Student: Which surface of spastin does this binder cover?

Tutor: A mostly helical face, with a nonpolar stretch between charged patches. The binder, a 78-residue minibinder, meets it with its second helix and the tail that follows.

Student: Here are the sequences.

Spastin target: MGSMEAERVRVFHKQAFEYISIALRIDEDEKAGQKEQAVEWYKKGIEELEKGIAVIVTGQGEQCERARRLQAKMMTNLVMAKDRLQLLE

Starting binder: SNKEEKLKALIKSVIASLKTILELIEKLIEVLEELKDSEDDEESEELEEEAERLMGRIERKIYRLIFDINFYDPDDDD

Co-folded model of the target and the binder:
């Protein structure tokens, strides 16, 4: 039970990393008209971060402790991603 | 260890990003020094636009750098 929730956190984290990495790559490209594409990928990444943070991980043990540490990092990434999104919109 | 290799890859990426940011900052300083001394309105406008472009590139590189650091997961063995 607890290890299933820890796995969900890791899946959401990996998905968020993928989406935000794409957003950052487009964001760094100076081509005109690409800000809207970057915005969409940031929004997808933010959604996955929020899903991962919302997972309730109450189990004991190394996997659960790692998942909770990962959630703390996801909270920081969420703040940064939202800050960047606000600047682009 | 795999953990050690991932950390070394992150450090290498951070160093490369910092070197790029330094280069952009040096270019920005040059542009601003030229802008400070410029007495031609057209030249000044062009220098201001270049400064804004460099500042934008620096901002985006800093976001990428901080994101890579914060997203790093030392417990991921994949």
């Amino acid at each position: 039970m607890g290890s299933m929730e820890a796995e969900r956190v890791r899946v959401f984290h990996k998905q968020a990393f993928e989406y935000i990495s794409i957003a950052l790559r487009i964001d760094e490209d100076e081509k005109a008209g690409q800000k809207e594409q970057a915005v969409e990928w940031y929004k997808k990444g933010i959604e996955e971060l929020e899903k991962g943070i919302a997972v309730i991980v109450t189990g004991q043990g190394e996997q659960c402790e790692r998942a909770r540490r990962l959630q703390a990092k996801m909270m920081t990434n969420l703040v940064m991603a939202k800050d960047r999104l606000q600047l682009l919109e | 260890s795999n953990k050690e290799e991932k950390l070394k890859a992150l450090i290498k990426s951070v160093i490369a990003s910092l070197k790029t940011i330094l280069e952009l900052i040096e270019k920005l300083i040059e542009v601003l020094e030229e802008l400070k001394d410029s007495e031609d309105d057209e030249e000044s406008e062009e220098l201001e636009e270049e400064a804004e472009r460099l500042m934008g590139r620096i901002e985006r590189k800093i976001y990428r750098l901080i994101f890579d650091i914060n997203f790093y997961d030392p417990d991921d063995d994949d």

How much of what follows is measured?

Tutor: None of it. Every structure and outcome is a computed prediction, untested by experiment.

Student: With the starting binder as the current lead, take Glu59→Trp, Arg60→Lys and Asp76→Ser. Glu59 forms a salt bridge with target Arg84, Arg60 engages target Asp27, Glu28 and Glu30, and Asp76 grazes target Lys14.

Tutor: This variant is predicted to be damaging. Lys60 preserves arginine's contacts, but Trp59 and Ser76 find no steady partner. Losing the bridge to Arg84 may contribute, though the edits cannot be separated.

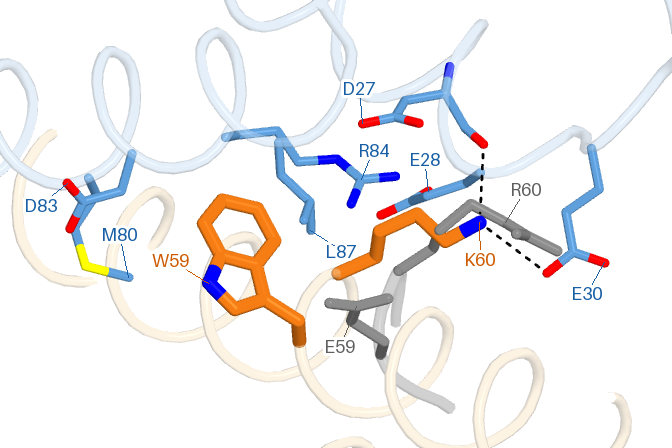
Arg60→Lys and Glu59→Trp near target Asp27, Glu28, Glu30 and Arg84, with old side chains gray, new ones orange and target residues blue. Throughout, dashed lines are the polar contacts of just the one model drawn; some don't hold up in repeat predictions, and the text doesn't count them.

Student: What about Arg57→Lys with Asp75→Asn? Arg57 pairs with target Glu30, and Asp75 with target Arg66 and Arg69.

Tutor: The pair is expected to reduce affinity. Lys57 keeps its salt bridge, while neutral Asn75 merely rests against Arg66. It may give up charge pairing without offering much in return.

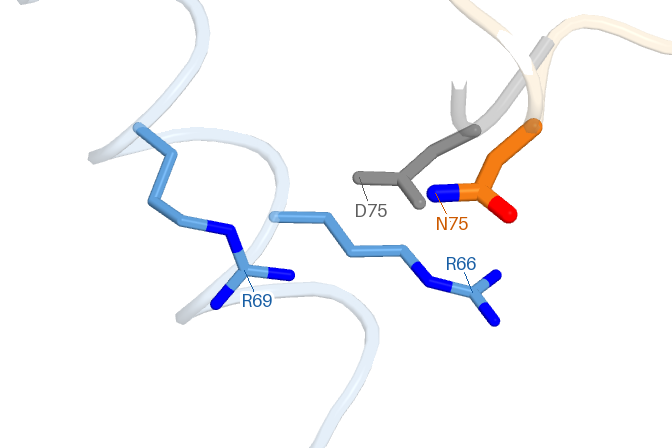
Asp75→Asn beside target Arg66 and Arg69.

Student: Suppose we make Tyr63→Pro and Phe67→Met. Tyr63 lies against target Arg84, and Phe67 against target Ile20, Leu24 and Asn77.

Tutor: They are predicted to be tolerated, with no gain to carry forward. Pro63 only skims the target, while Met67 reaches target Leu24, Met80 and Ala81. Flexible, nonpolar methionine plausibly substitutes for the ring. Proline usually strains a helix, and the contacts don't explain why it passes here.

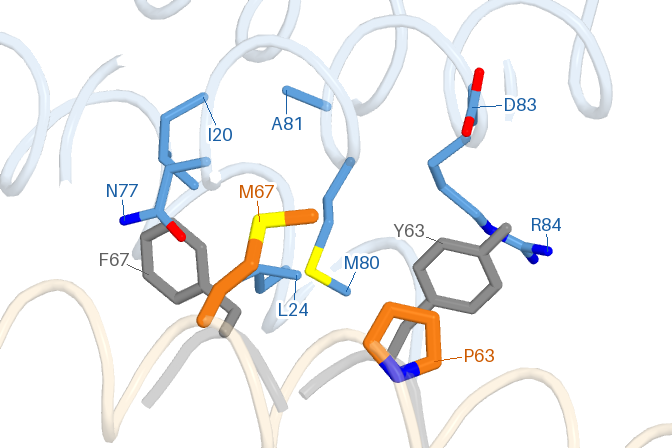
Phe67→Met and Tyr63→Pro among target Ile20, Leu24, Met80 and Arg84.

Student: And Arg60→His, Arg64→Lys and Tyr72→Glu? Arg60 bridges to target Glu30, Arg64 leans on target Leu24 and Glu28, and Tyr72 makes a backbone hydrogen bond to target Lys73.

Tutor: Together they are predicted to destabilize the complex. His60 lacks the bridge, Lys64 hardly reaches its neighbors, and Glu72 loses its bond. Binder Asp75 also leaves target Arg66, so the cost may be spread widely.

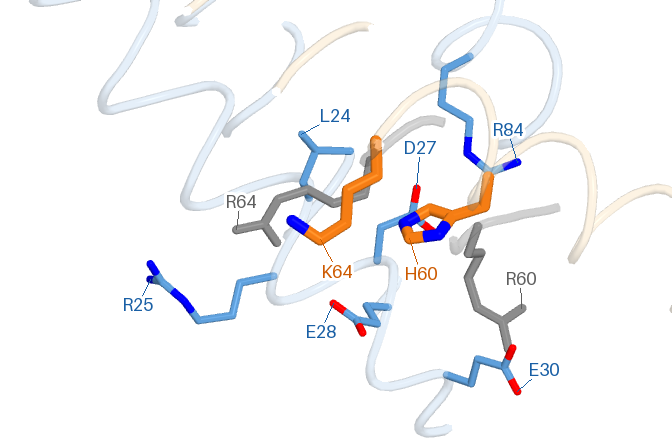
Arg60→His and Arg64→Lys near target Leu24, Asp27, Glu28 and Glu30.

Student: How do Arg53→Glu and Tyr72→Met fare? Arg53 brushes target Glu30, and Tyr72 has that backbone bond.

Tutor: Affinity is expected to fall. Met72 retains the bond, but Glu53 puts a negative charge near Glu30, and binder Lys61 and Asp78 lose their bridges to target Glu28 and Lys14. Repulsion from the acidic patch is one possible cause.

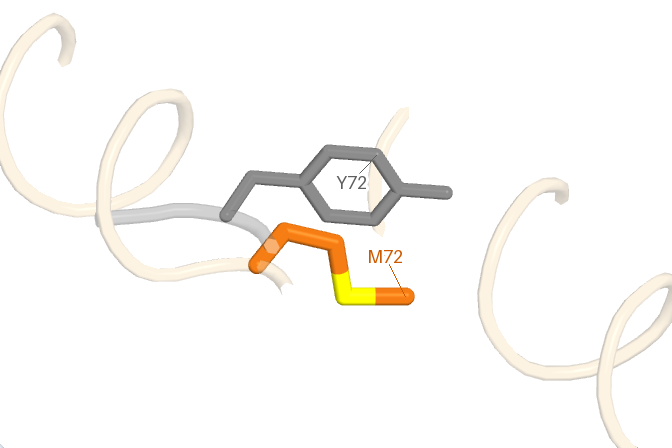
Tyr72→Met, with no target residue close enough to be drawn.

Student: Consider Phe71→Gln with Pro74→Glu. Phe71 nestles among target His13, Ala16, Phe17, Ile20, Leu49 and Asn77, while Pro74 just grazes target Lys73.

Tutor: This combination is predicted to be damaging, and the binder can no longer be placed reliably. Polar glutamine probably suits that largely nonpolar pocket poorly, although removing proline could also loosen the tail.

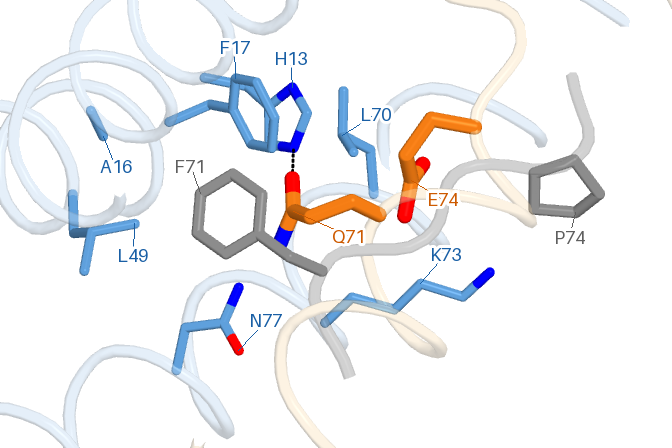
Phe71→Gln and Pro74→Glu with target His13, Phe17, Leu49 and Lys73.

Student: What does Phe67→Ile do alone, where the ring meets target Ile20, Leu24 and Asn77?

Tutor: It is predicted to destabilize the complex. Ile67 keeps those neighbors and adds target Met80, so its contacts don't explain the loss, though binder Asp75 drops its bridge to target Arg69. Perhaps a short, branched side chain fits less well than phenylalanine or methionine.

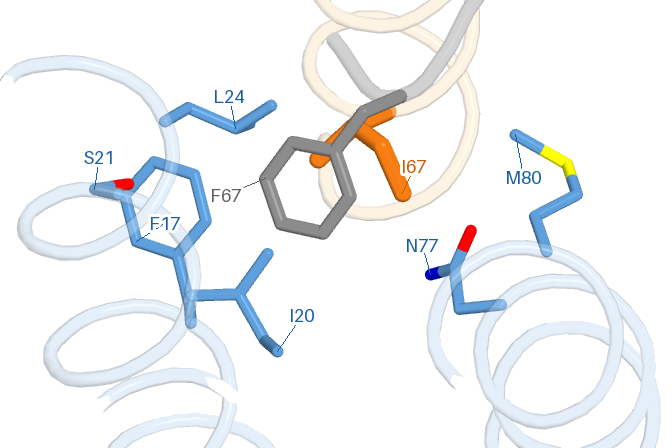
Phe67→Ile among target Ile20, Leu24, Asn77 and Met80.

Student: Take Met55→Ala and Arg64→His. Met55 has no lasting target contact, and Arg64 lies against target Leu24 and Glu28.

Tutor: These edits are predicted to be advantageous, and the variant becomes the current lead. His64 keeps both neighbors and adds a hydrogen bond to Glu28, a plausible source of the gain. Ala55 stays off the target, but an indirect contribution remains possible.

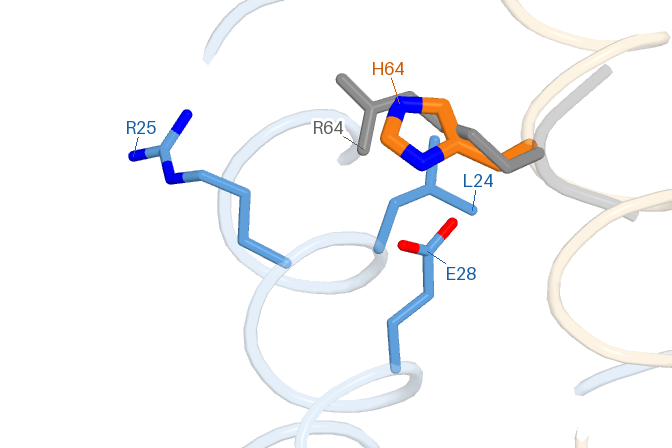
Arg64→His beside target Leu24 and Glu28.

Student: From there, what about Arg60→Ala? Arg60 bonds to the backbone of target Asp27, touches Glu28 and bridges to Glu30.

Tutor: Little change in affinity is expected, so the current lead stays. Ala60 touches Asp27 and Glu28 without either bond. Arginine's attractions may be offset by its closeness to positively charged target Arg84.

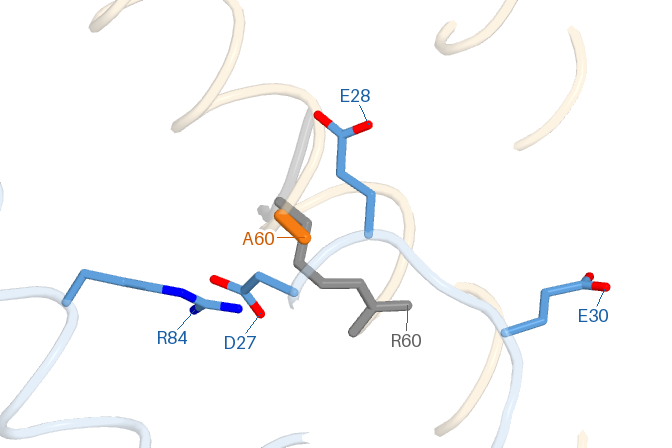
Arg60→Ala near target Asp27, Glu28, Glu30 and Arg84.

Student: And Tyr63→Leu? In the current lead, Tyr63 contacts target Met80, Arg84 and Leu87 and hydrogen-bonds to target Asp83.

Tutor: Leucine is predicted to stabilize the complex and is carried forward. It gives up that bond and settles against target Leu24 and Arg84, while binder Phe71 gains a backbone hydrogen bond to target His13. The smaller nonpolar side chain may let the helix seat better.

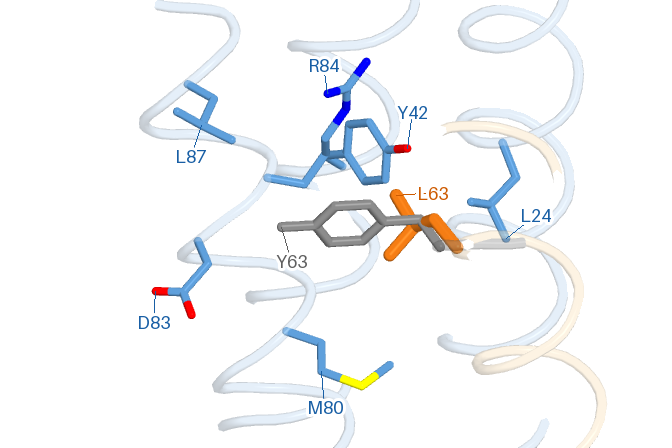
Tyr63→Leu among target Leu24, Met80, Asp83 and Arg84.

Student: Now Phe67→Arg, Tyr72→Leu and Asp78→Ser. Phe67 covers target Ile20, Leu24, Asn77, Met80 and Ala81, Tyr72 bonds to target Lys73 through the backbone, and Asp78 skims target Lys14.

Tutor: A large drop in affinity is expected, and no dependable binding arrangement emerges. Forcing a charge onto the nonpolar patch seems the likeliest cause, though the other edits may share the blame.

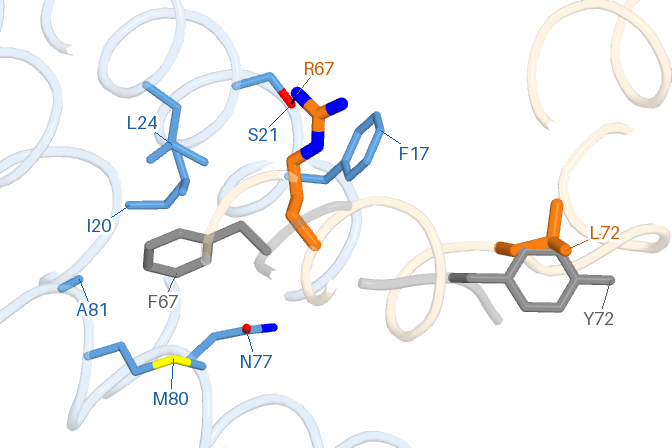
Phe67→Arg and Tyr72→Leu, shown with target Ile20, Leu24, Met80 and Ala81.

Student: What of His64→Lys, Phe71→Ile and Asp75→Trp? His64 bonds to target Glu28, Phe71 fills its pocket, and Asp75 pairs with target Arg66 and Arg69.

Tutor: The set is predicted to be severely damaging. The binder's position becomes too uncertain to read contacts. Isoleucine may underfill the pocket, and losing histidine's bond could add to the cost.

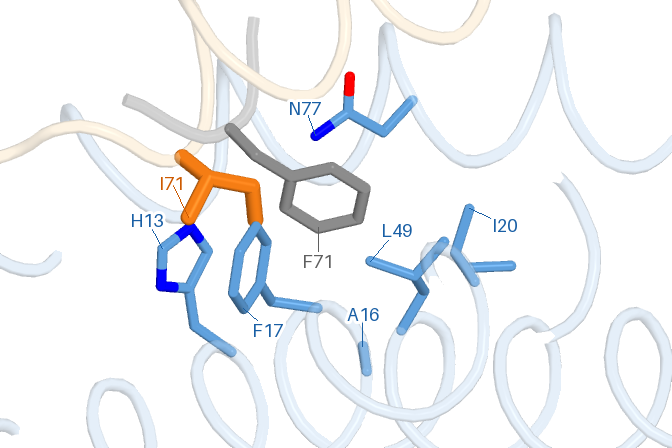
Phe71→Ile among target His13, Ala16, Phe17, Ile20 and Leu49.

Student: Then Asp68→Gln, Asn70→Tyr and Phe71→Leu? Asp68 brushes target Phe17, Asn70 lightly meets target Lys73, Thr76, Asn77 and Met80, and Phe71 occupies the pocket.

Tutor: They are predicted to destabilize the complex greatly, again leaving its geometry uncertain. Tyrosine might crowd the interface, but the recurring losses without Phe71 suggest that the pocket prefers a broad aromatic ring.

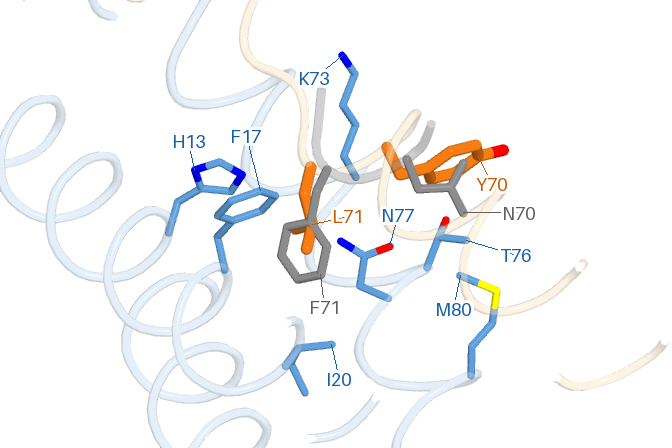
Phe71→Leu and Asn70→Tyr near target His13, Phe17, Thr76 and Asn77.

Student: How about Arg60→Asn with Ile66→Met? Arg60 engages the target's acidic patch, and Ile66 touches target Met80.

Tutor: This pair is predicted to be tolerated, leaving the current lead in place. Asn60 hydrogen-bonds to target Arg84, and Met66 still meets Met80. Binder positions 57 and 60 both lose their bridges to target Glu30, suggesting that these are dispensable or compensated.

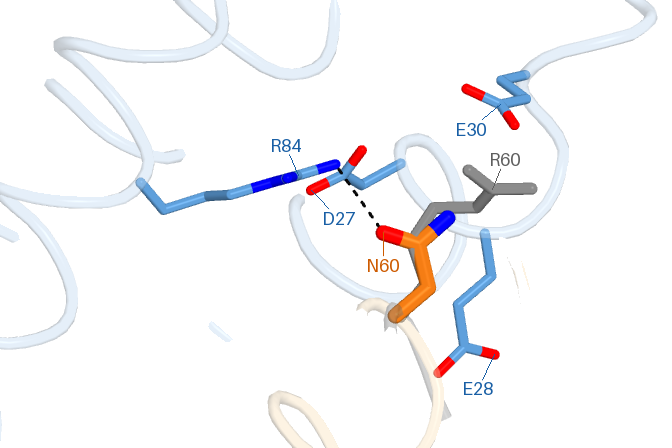
Arg60→Asn near target Asp27, Glu28, Glu30 and Arg84.

Student: Consider Leu32→Lys, Glu50→Asp and Ile66→Lys. Leu32 and Glu50 have no steady target partners, while Ile66 rests on target Met80.

Tutor: The variant is expected to enhance affinity and becomes the current lead. Lys66 still lies against Met80, presumably through its hydrocarbon stem. Lys32 and Asp50 stay off the target, and binder Asp76 loses a bridge to target Lys14, so the contacts leave the gain unexplained.

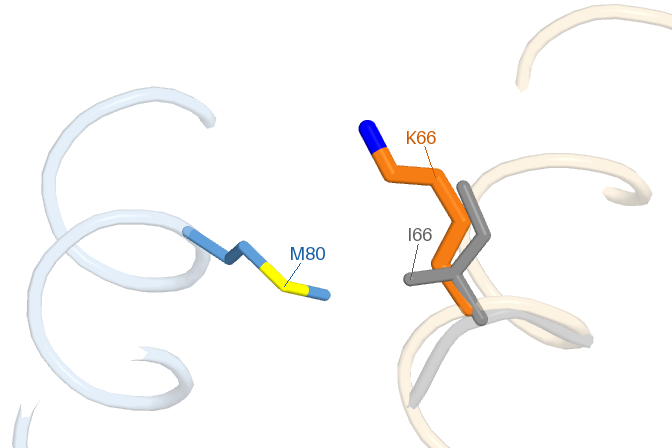
Ile66→Lys beside target Met80.

Student: What happens with Phe67→Arg and Asp75→Asn? Phe67 covers the nonpolar patch, and Asp75 bridges to target Arg66 and Arg69.

Tutor: The predicted destabilization is large, with no trustworthy placement of the binder. Asn75 appeared earlier in a milder loss, whereas both Arg67 variants fall sharply. That points toward the cost of burying a charge.

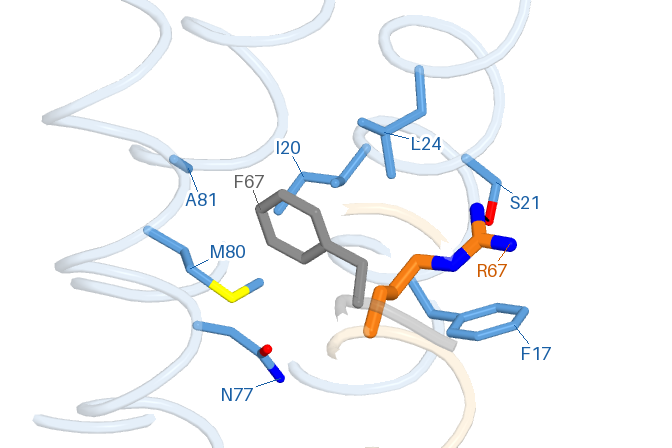
Phe67→Arg among target Ile20, Leu24, Asn77, Met80 and Ala81.

Student: And Arg60→Lys, Phe67→Met and Asp75→Trp? The old residues meet the target's acidic patch, nonpolar patch and arginine pair, respectively.

Tutor: Affinity is expected to stay about level, so the current lead stands. Lys60 keeps the bridge to target Glu30, and Met67 retains most of the ring's neighbors. Trp75 lies against target Arg66 and Arg69 and makes a backbone hydrogen bond to Arg66, perhaps making up for the lost salt bridges.

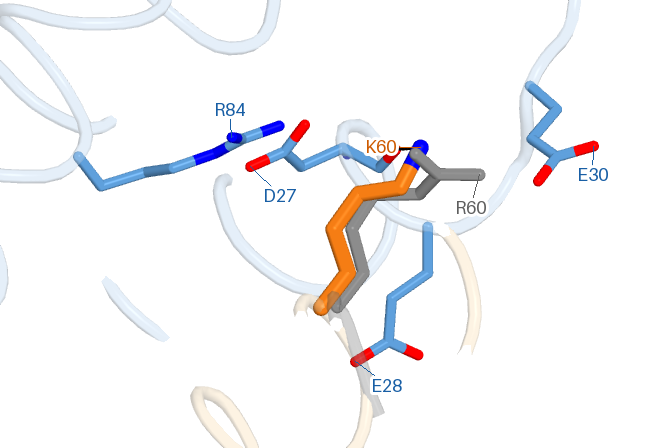
Arg60→Lys near target Asp27, Glu28, Glu30 and Arg84.

Student: Which design comes out best overall?

Tutor: The one carrying Leu32→Lys, Glu50→Asp, Met55→Ala, Tyr63→Leu, Arg64→His and Ile66→Lys. It is predicted to be far more favorable than the starting binder, with a confidently modelled interface.

Final binder: SNKEEKLKALIKSVIASLKTILELIEKLIEVKEELKDSEDDEESEELEEDAERLAGRIERKILHLKFDINFYDPDDDD

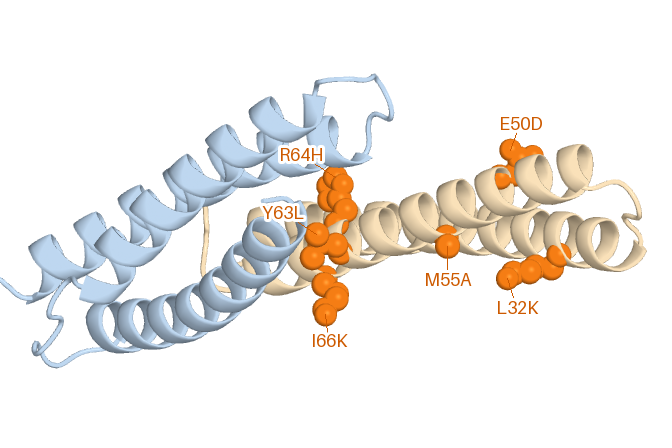
The whole final complex, with the target pale blue, the binder pale orange and side chains that differ from the start as orange spheres.

Student: So what does spastin want from a binder?

Tutor: The predictions favor a nonpolar center on the binder's second helix. That means Phe71 in the pocket around target Phe17, Ile20 and Leu49, although it is never edited alone, and phenylalanine or methionine at 67, over target Leu24 and Met80. Beside them, leucine is preferred to tyrosine at 63, and His64 offers a hydrogen bond to target Glu28.

The edges look more forgiving. Binder position 60 accepts arginine, lysine, alanine or asparagine, and 66 accepts isoleucine, methionine or lysine. At 75, aspartate complements the target's arginines, and tryptophan passes in one combination.

The predictions argue against arginine or isoleucine at 67 and against giving up the ring at 71. More tentatively, they discourage removing Glu59, replacing Tyr72, using asparagine at 75 or placing an acid at 53, near target Glu30.